Q: Which surface of the target, Ubiquitin-related modifier 1 homolog, does this nanobody cover?

Target: MLSKSKVTVSMANSVNICLEFSGGAELLFDMVKKHDVSLPGNSQPWTIKSLLVWIKENLLKERPELFVQGDTVRPGILVLINDVDWELMGELEYQLEENDRIVFISTLHGG

Starting binder: EVQLVESGGGVVQPGGSLRLSCAASGFTADYDFRYWYRQAAGIERELIASISEGGGALYVDSVKGRFTISRDNSENTMYLQMNSLRAEDTGLYYCAKFVVYRSSSGGRYTTNEYWGQGTLVTVSS

Here is the predicted structure of the unmutated complex.
């Protein structure tokens, strides 16, 4: 081993991102709109699909049916990846990159 | 060019009421969400209420039942009616506007967040 440690398991596929919930979606997250999160490394790269599982397990406290349906977002939630509709970016299969900003906007409340 | 101007802050005794206004200017957007935040001295700014373009309102527990957010889309103005005020409601109150603007092609968006300068609310005897 040249430098130290082979690298023991450390930061493979870890990523730091910003999550933002707006349009009433913030209610499901204790009215906190912006979350700077560090996703831990693992054997697979992070995708939107795996991010949604992580959000459900780590941030979403109640009423998951108001945010997710099956393995995707509930109809009526707009998903933006760095200001681009996720539809153009590969939706659930988009691989997260360092410093991505992922915005979830509920468009169904109030109106 | 978007501008938000809060007004209606002042000094009031505990149990009193104030009505804050937030007049906005600028272009309409595909989605337009409005928020009230407050900031007490030494504390980070906290979101206290939000309202969708259709009038759906949400509140943090500490103000539910005492504060009412509303909006008048024809006047591009948002309000916060604050009743039963308490000393812990003292702070600088900001309005904010989050907009989503869809490009003509339909696949790209612009999101922007705009803030007012704040209006001071002091609750003291």

A: It covers a largely hydrophobic patch of strands and the surrounding loops, which carry glycines and charged side chains. All structures and binding effects here are inferred by computation, not observed. Numbering is sequential along each chain and follows no antibody scheme.

Q: What happens with the binder replacements F33->N, G54->Y and V100->F together?

A: In CDR1, F33 rests against target G23 and I105. G54 only grazes target G111, and V100 target L78 and I105. The variant scores below the starting design and has no reliable pose. Losing the phenyl ring may matter, but the replacements cannot be judged separately.

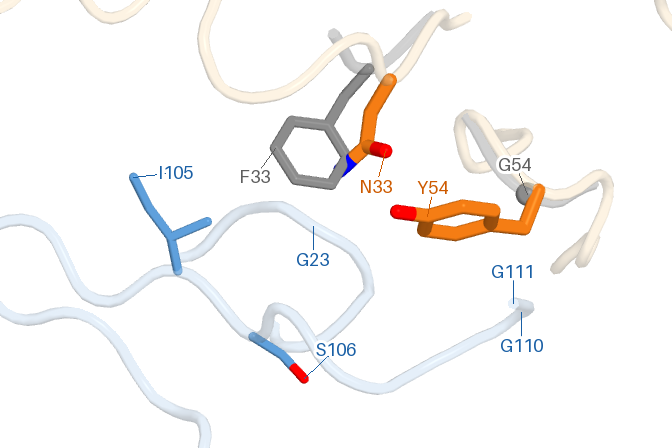
F33->N and G54->Y are overlaid on the earlier pose near target G23, I105 and G111, with old side chains gray, new ones orange and target residues blue. In every panel, a dashed line is a polar contact in that particular model; only those that persist from model to model count as bonds in the text.

Q: And Y35->A?

A: Binder Y35 hydrogen-bonds to the backbone of target G23 and lies against target K33. Predicted binding is reduced. The pose is uncertain, but alanine presumably lacks the reach for either contact.

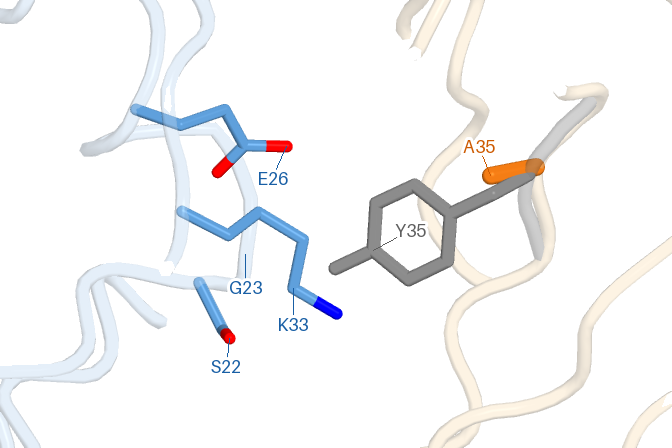
Y35->A is overlaid on the earlier pose near target G23, E26 and K33.

Q: What about F33->H alone?

A: This changes the ring that meets target G23 and I105, and is computed to be unfavorable. No dependable pose emerges. Histidine is aromatic, but probably too small or polar for this spot.

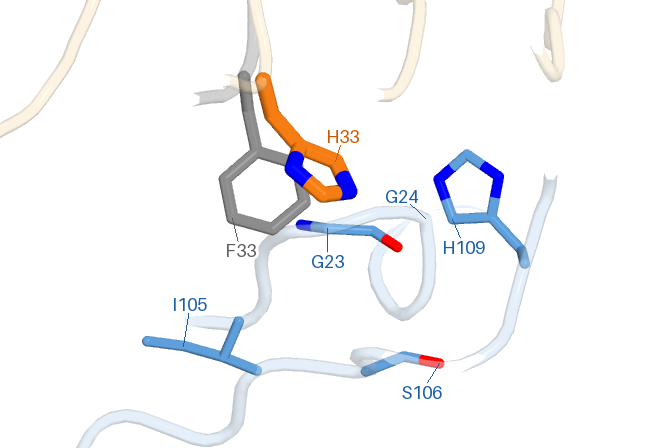
F33->H is set on the earlier pose beside target G23 and I105.

Q: How does E113->Y fare?

A: E113, in CDR3, forms salt bridges with target K33 and K34. The variant is inferior by the score, and its placement is unclear. Removing a negative charge beside the lysines is the likely cost.

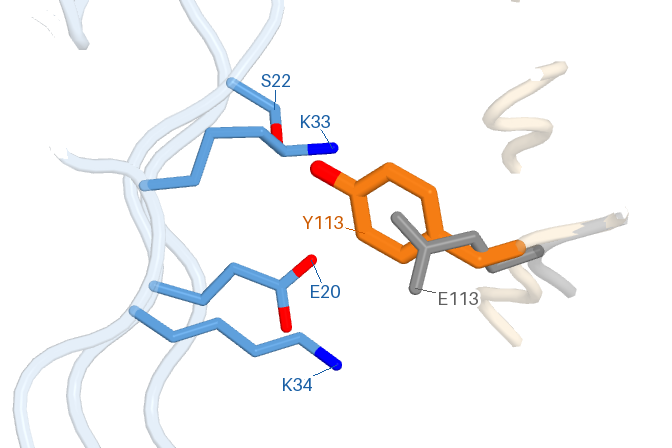
E113->Y is set on the earlier pose near target K33 and K34.

Q: What does F33->M do?

A: It swaps the ring against target G23 and I105 for a flexible chain. This is predicted to be damaging and leaves the pose unresolved. Hydrophobicity alone seems insufficient: glycine leaves its backbone exposed, and a flat ring may cover that best.

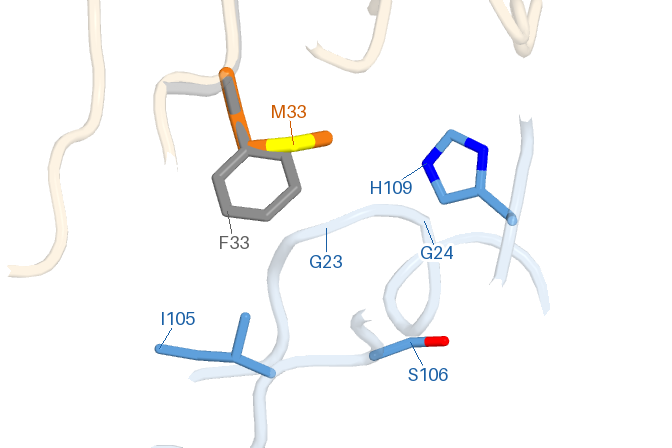
F33->M is overlaid on the earlier pose by target G23 and I105.

Q: And Y31->L?

A: Y31, in CDR1, leans on target L78 and T107. Predicted binding is essentially unchanged, so the starting design remains the incumbent. Leucine only brushes target L78 and I105, suggesting that the tyrosine's packing contributes little.

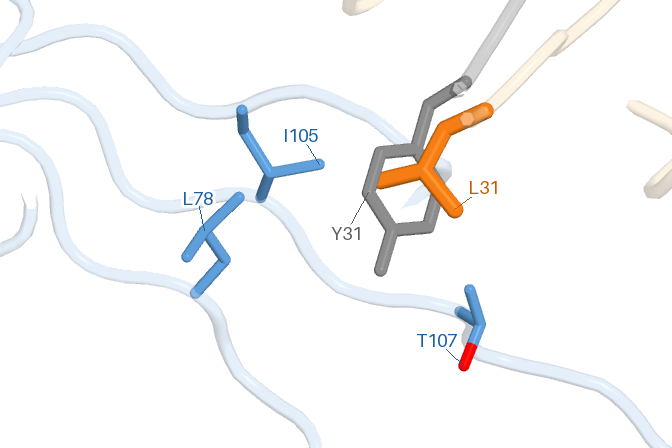
Y31->L is shown with target L78, I105 and T107.

Q: What comes of combining F33->I, G107->A and R108->L?

A: Binder F33 covers target G23 and I105. In CDR3, G107 pairs backbone to backbone with target D85, and R108 skims target D83 and V84. The variant scores below the incumbent, without a trustworthy pose. Loss of the ring or disturbance of the backbone pairing could be responsible.

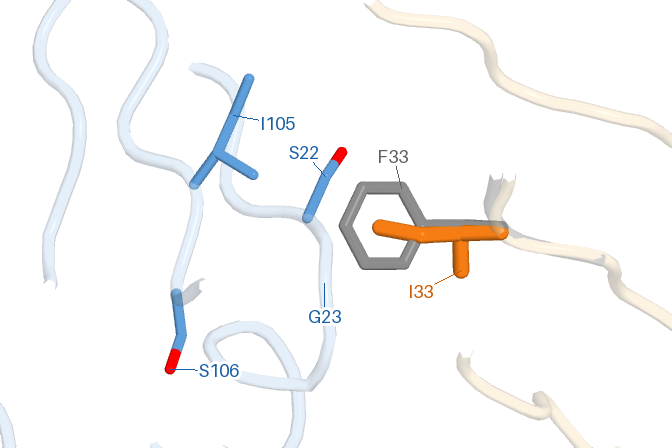
F33->I is placed on the earlier pose near target S22, G23 and I105.

Q: What about S52->N, L58->Y and E113->D?

A: In CDR2, S52 contacts target H109, and L58 sits on target G24 and L27. Binder E113 pairs with target K33 and K34. Predicted binding is greatly improved, and this variant becomes the incumbent, carrying all three replacements forward.

Y58 keeps the leucine's contacts and also reaches target M31, while N52 lightly touches target G23. D113 retains the bridge to target K33 but lies near the like charge of target E20. Elsewhere, binder S50 gains a hydrogen bond to target E26, and binder Y35 loses its bond to target G23. Broader packing by Y58 is a plausible contributor, though no variant isolates it.

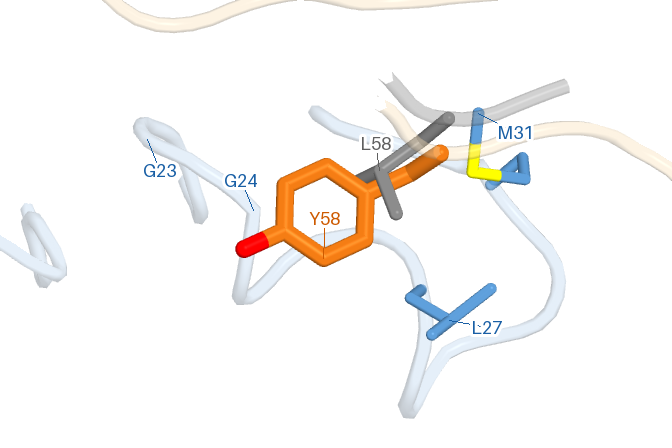
L58->Y is shown with target G24, L27 and M31.

Q: How does F98->L compare with that incumbent?

A: F98, in CDR3, presses against target S22 and I105. The variant scores far below the incumbent and cannot be placed with confidence. Leucine probably fails to fill the space that the ring occupies over the strands.

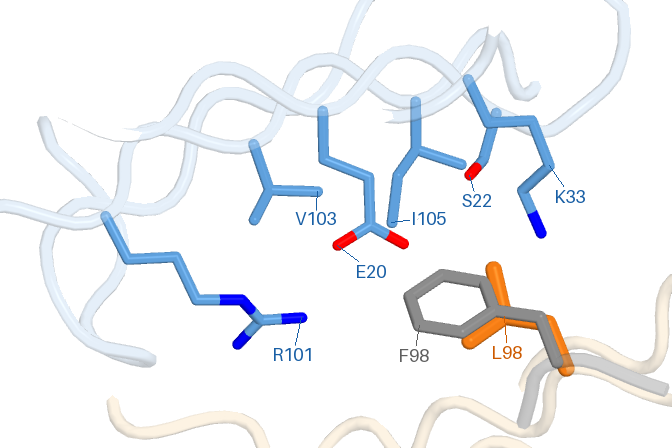
F98->L appears among target S22, K33, V103 and I105.

Q: And Y31->A, Y109->N and T111->Y together?

A: Binder Y31 touches target T107. Y109 lies across target L78, L80 and D85, with a backbone bond to target D83, and T111 hydrogen-bonds to target D83 and R101. The combination is computed to be strongly unfavorable, with no reliable pose. Asparagine may give up hydrophobic cover, and tyrosine may crowd the threonine's polar site, but their shares are unknown.

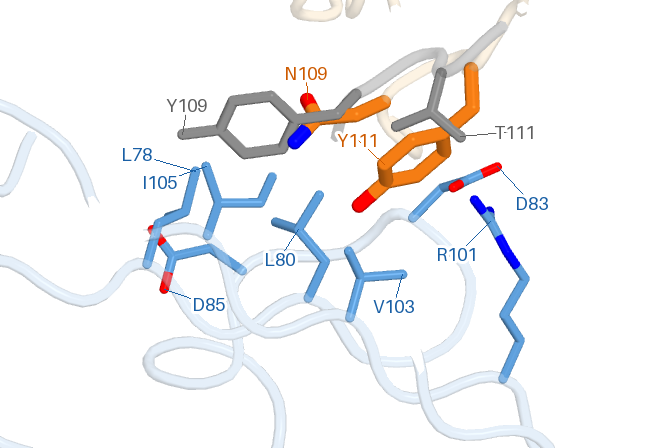
T111->Y and Y109->N are overlaid on the earlier pose near target L78, L80, D83 and R101.

Q: What is the effect of S50->T?

A: Binder S50 hydrogen-bonds to target E26. Predicted binding is sharply reduced. Threonine makes only glancing contact with target E26 and M31, and binder Y35 bonds to that glutamate instead. The added methyl may keep the hydroxyl from lining up with its partner.

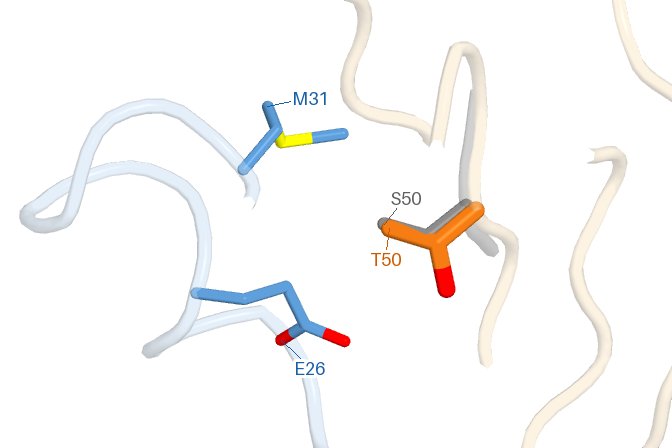
S50->T is shown beside target E26 and M31.

Q: What about Y35->R, S50->D and G54->S?

A: Binder Y35 rests on target K33 and S50 bonds to target E26, while G54 has no lasting contact. The variant is far inferior by the score, and its pose is undetermined. Repulsion is a reasonable guess, since arginine would sit near a lysine and aspartate near a glutamate.

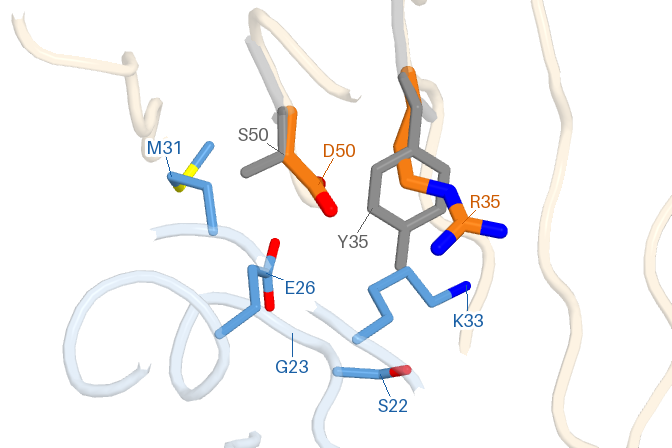
Y35->R and S50->D are set on the earlier pose near target E26 and K33.

Q: And S105->V?

A: S105, in CDR3, makes no persistent contact with the target. The replacement is predicted to be advantageous and is kept in the new incumbent. Valine makes no persistent contact either, so the contacts do not explain the gain.

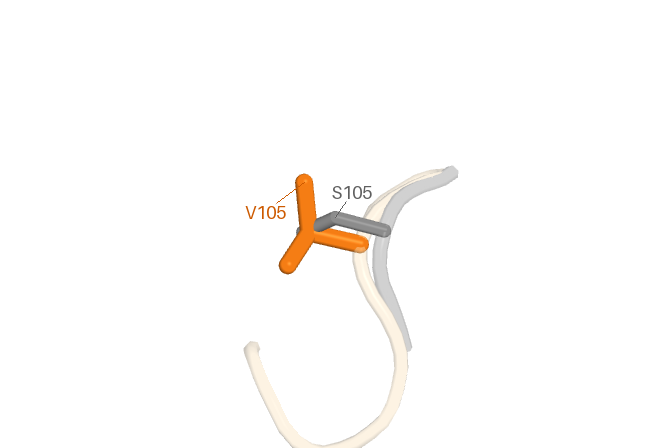
S105->V is shown with no target residue close enough to draw.

Q: How does Y58->W fare?

A: Binder Y58 spans target G24, L27 and M31. The variant scores far below the incumbent. Tryptophan keeps L27 and M31 but loses G24. Binder Y35 and V60 also lose their packing against target K33 and M31 respectively, and binder S50 loses its bond to target E26. The larger ring seems to push neighboring contacts apart.

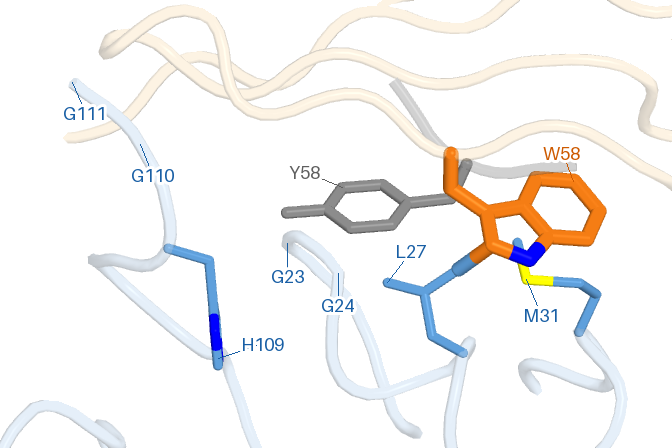
Y58->W appears with target G24, L27, M31 and H109.

Q: What does T111->L do?

A: It removes the binder hydroxyl at the position that bonds to target D83 and R101. This is predicted to be severely damaging. Leucine settles against target L80 and V103, while binder D113 loses both its bridge to target K33 and its proximity to target E20. The new packing apparently cannot repay the lost polar bonds.

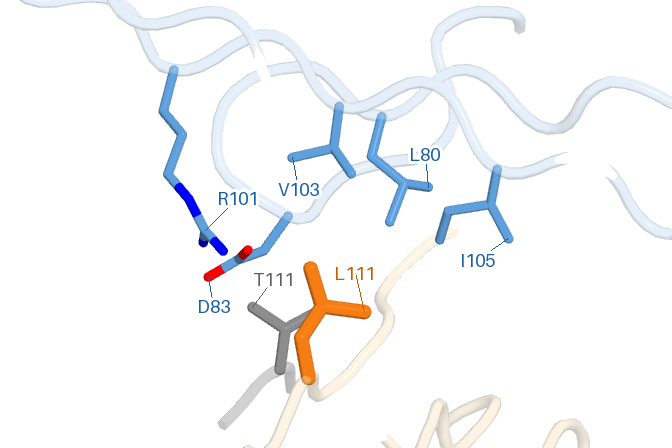
T111->L is shown with target L80, D83, R101 and V103.

Q: And F98->S?

A: In the incumbent, F98 nestles among target S22, K33, V103 and I105. Predicted binding is greatly reduced, and no dependable pose results. As with leucine, the likely cause is a gap where the ring sits.

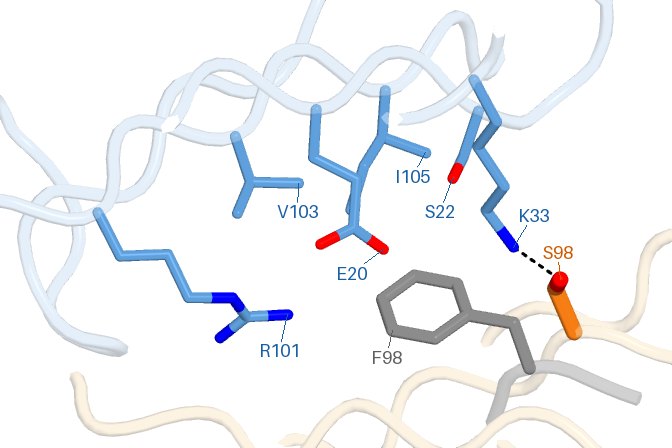
F98->S appears among target S22, K33, V103 and I105.

Q: Which design comes out best overall?

A: The one carrying S52->N, L58->Y, S105->V and E113->D. It scores far above the start, and its interface is predicted with confidence.

Its sequence: EVQLVESGGGVVQPGGSLRLSCAASGFTADYDFRYWYRQAAGIERELIASINEGGGAYYVDSVKGRFTISRDNSENTMYLQMNSLRAEDTGLYYCAKFVVYRSSVGGRYTTNDYWGQGTLVTVSS

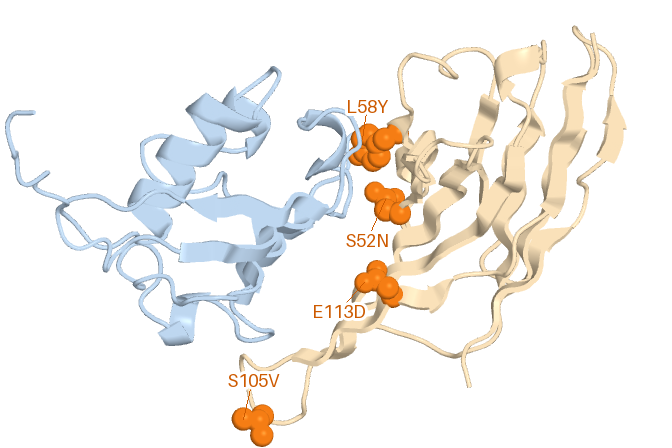
The whole complex shows the target in pale blue and the binder in pale orange, with side chains that differ from the start as orange spheres.

Q: What does this target want from a binder?

A: The predictions favor phenyl rings at binder positions 33 and 98, over target S22, G23, V103 and I105. At binder position 58 they favor tyrosine over the bulkier tryptophan for covering target G24, L27 and M31, and at 35 they favor keeping tyrosine against target K33.

Around this core they favor small hydrogen-bonding side chains: binder S50 for target E26, and binder T111 for target D83 and R101. An acidic residue at binder position 113 appears to suit target K33. The best design also keeps the backbone pairing of binder G107 and Y109 with target D85 and D83, although neither position is changed alone.

Binder position 31 tolerates leucine, and valine at 105 helps predicted binding for no evident reason. The predictions argue against shrinking the core rings, enlarging the small polar residues, or trading hydrogen bonds and salt bridges for hydrophobic bulk.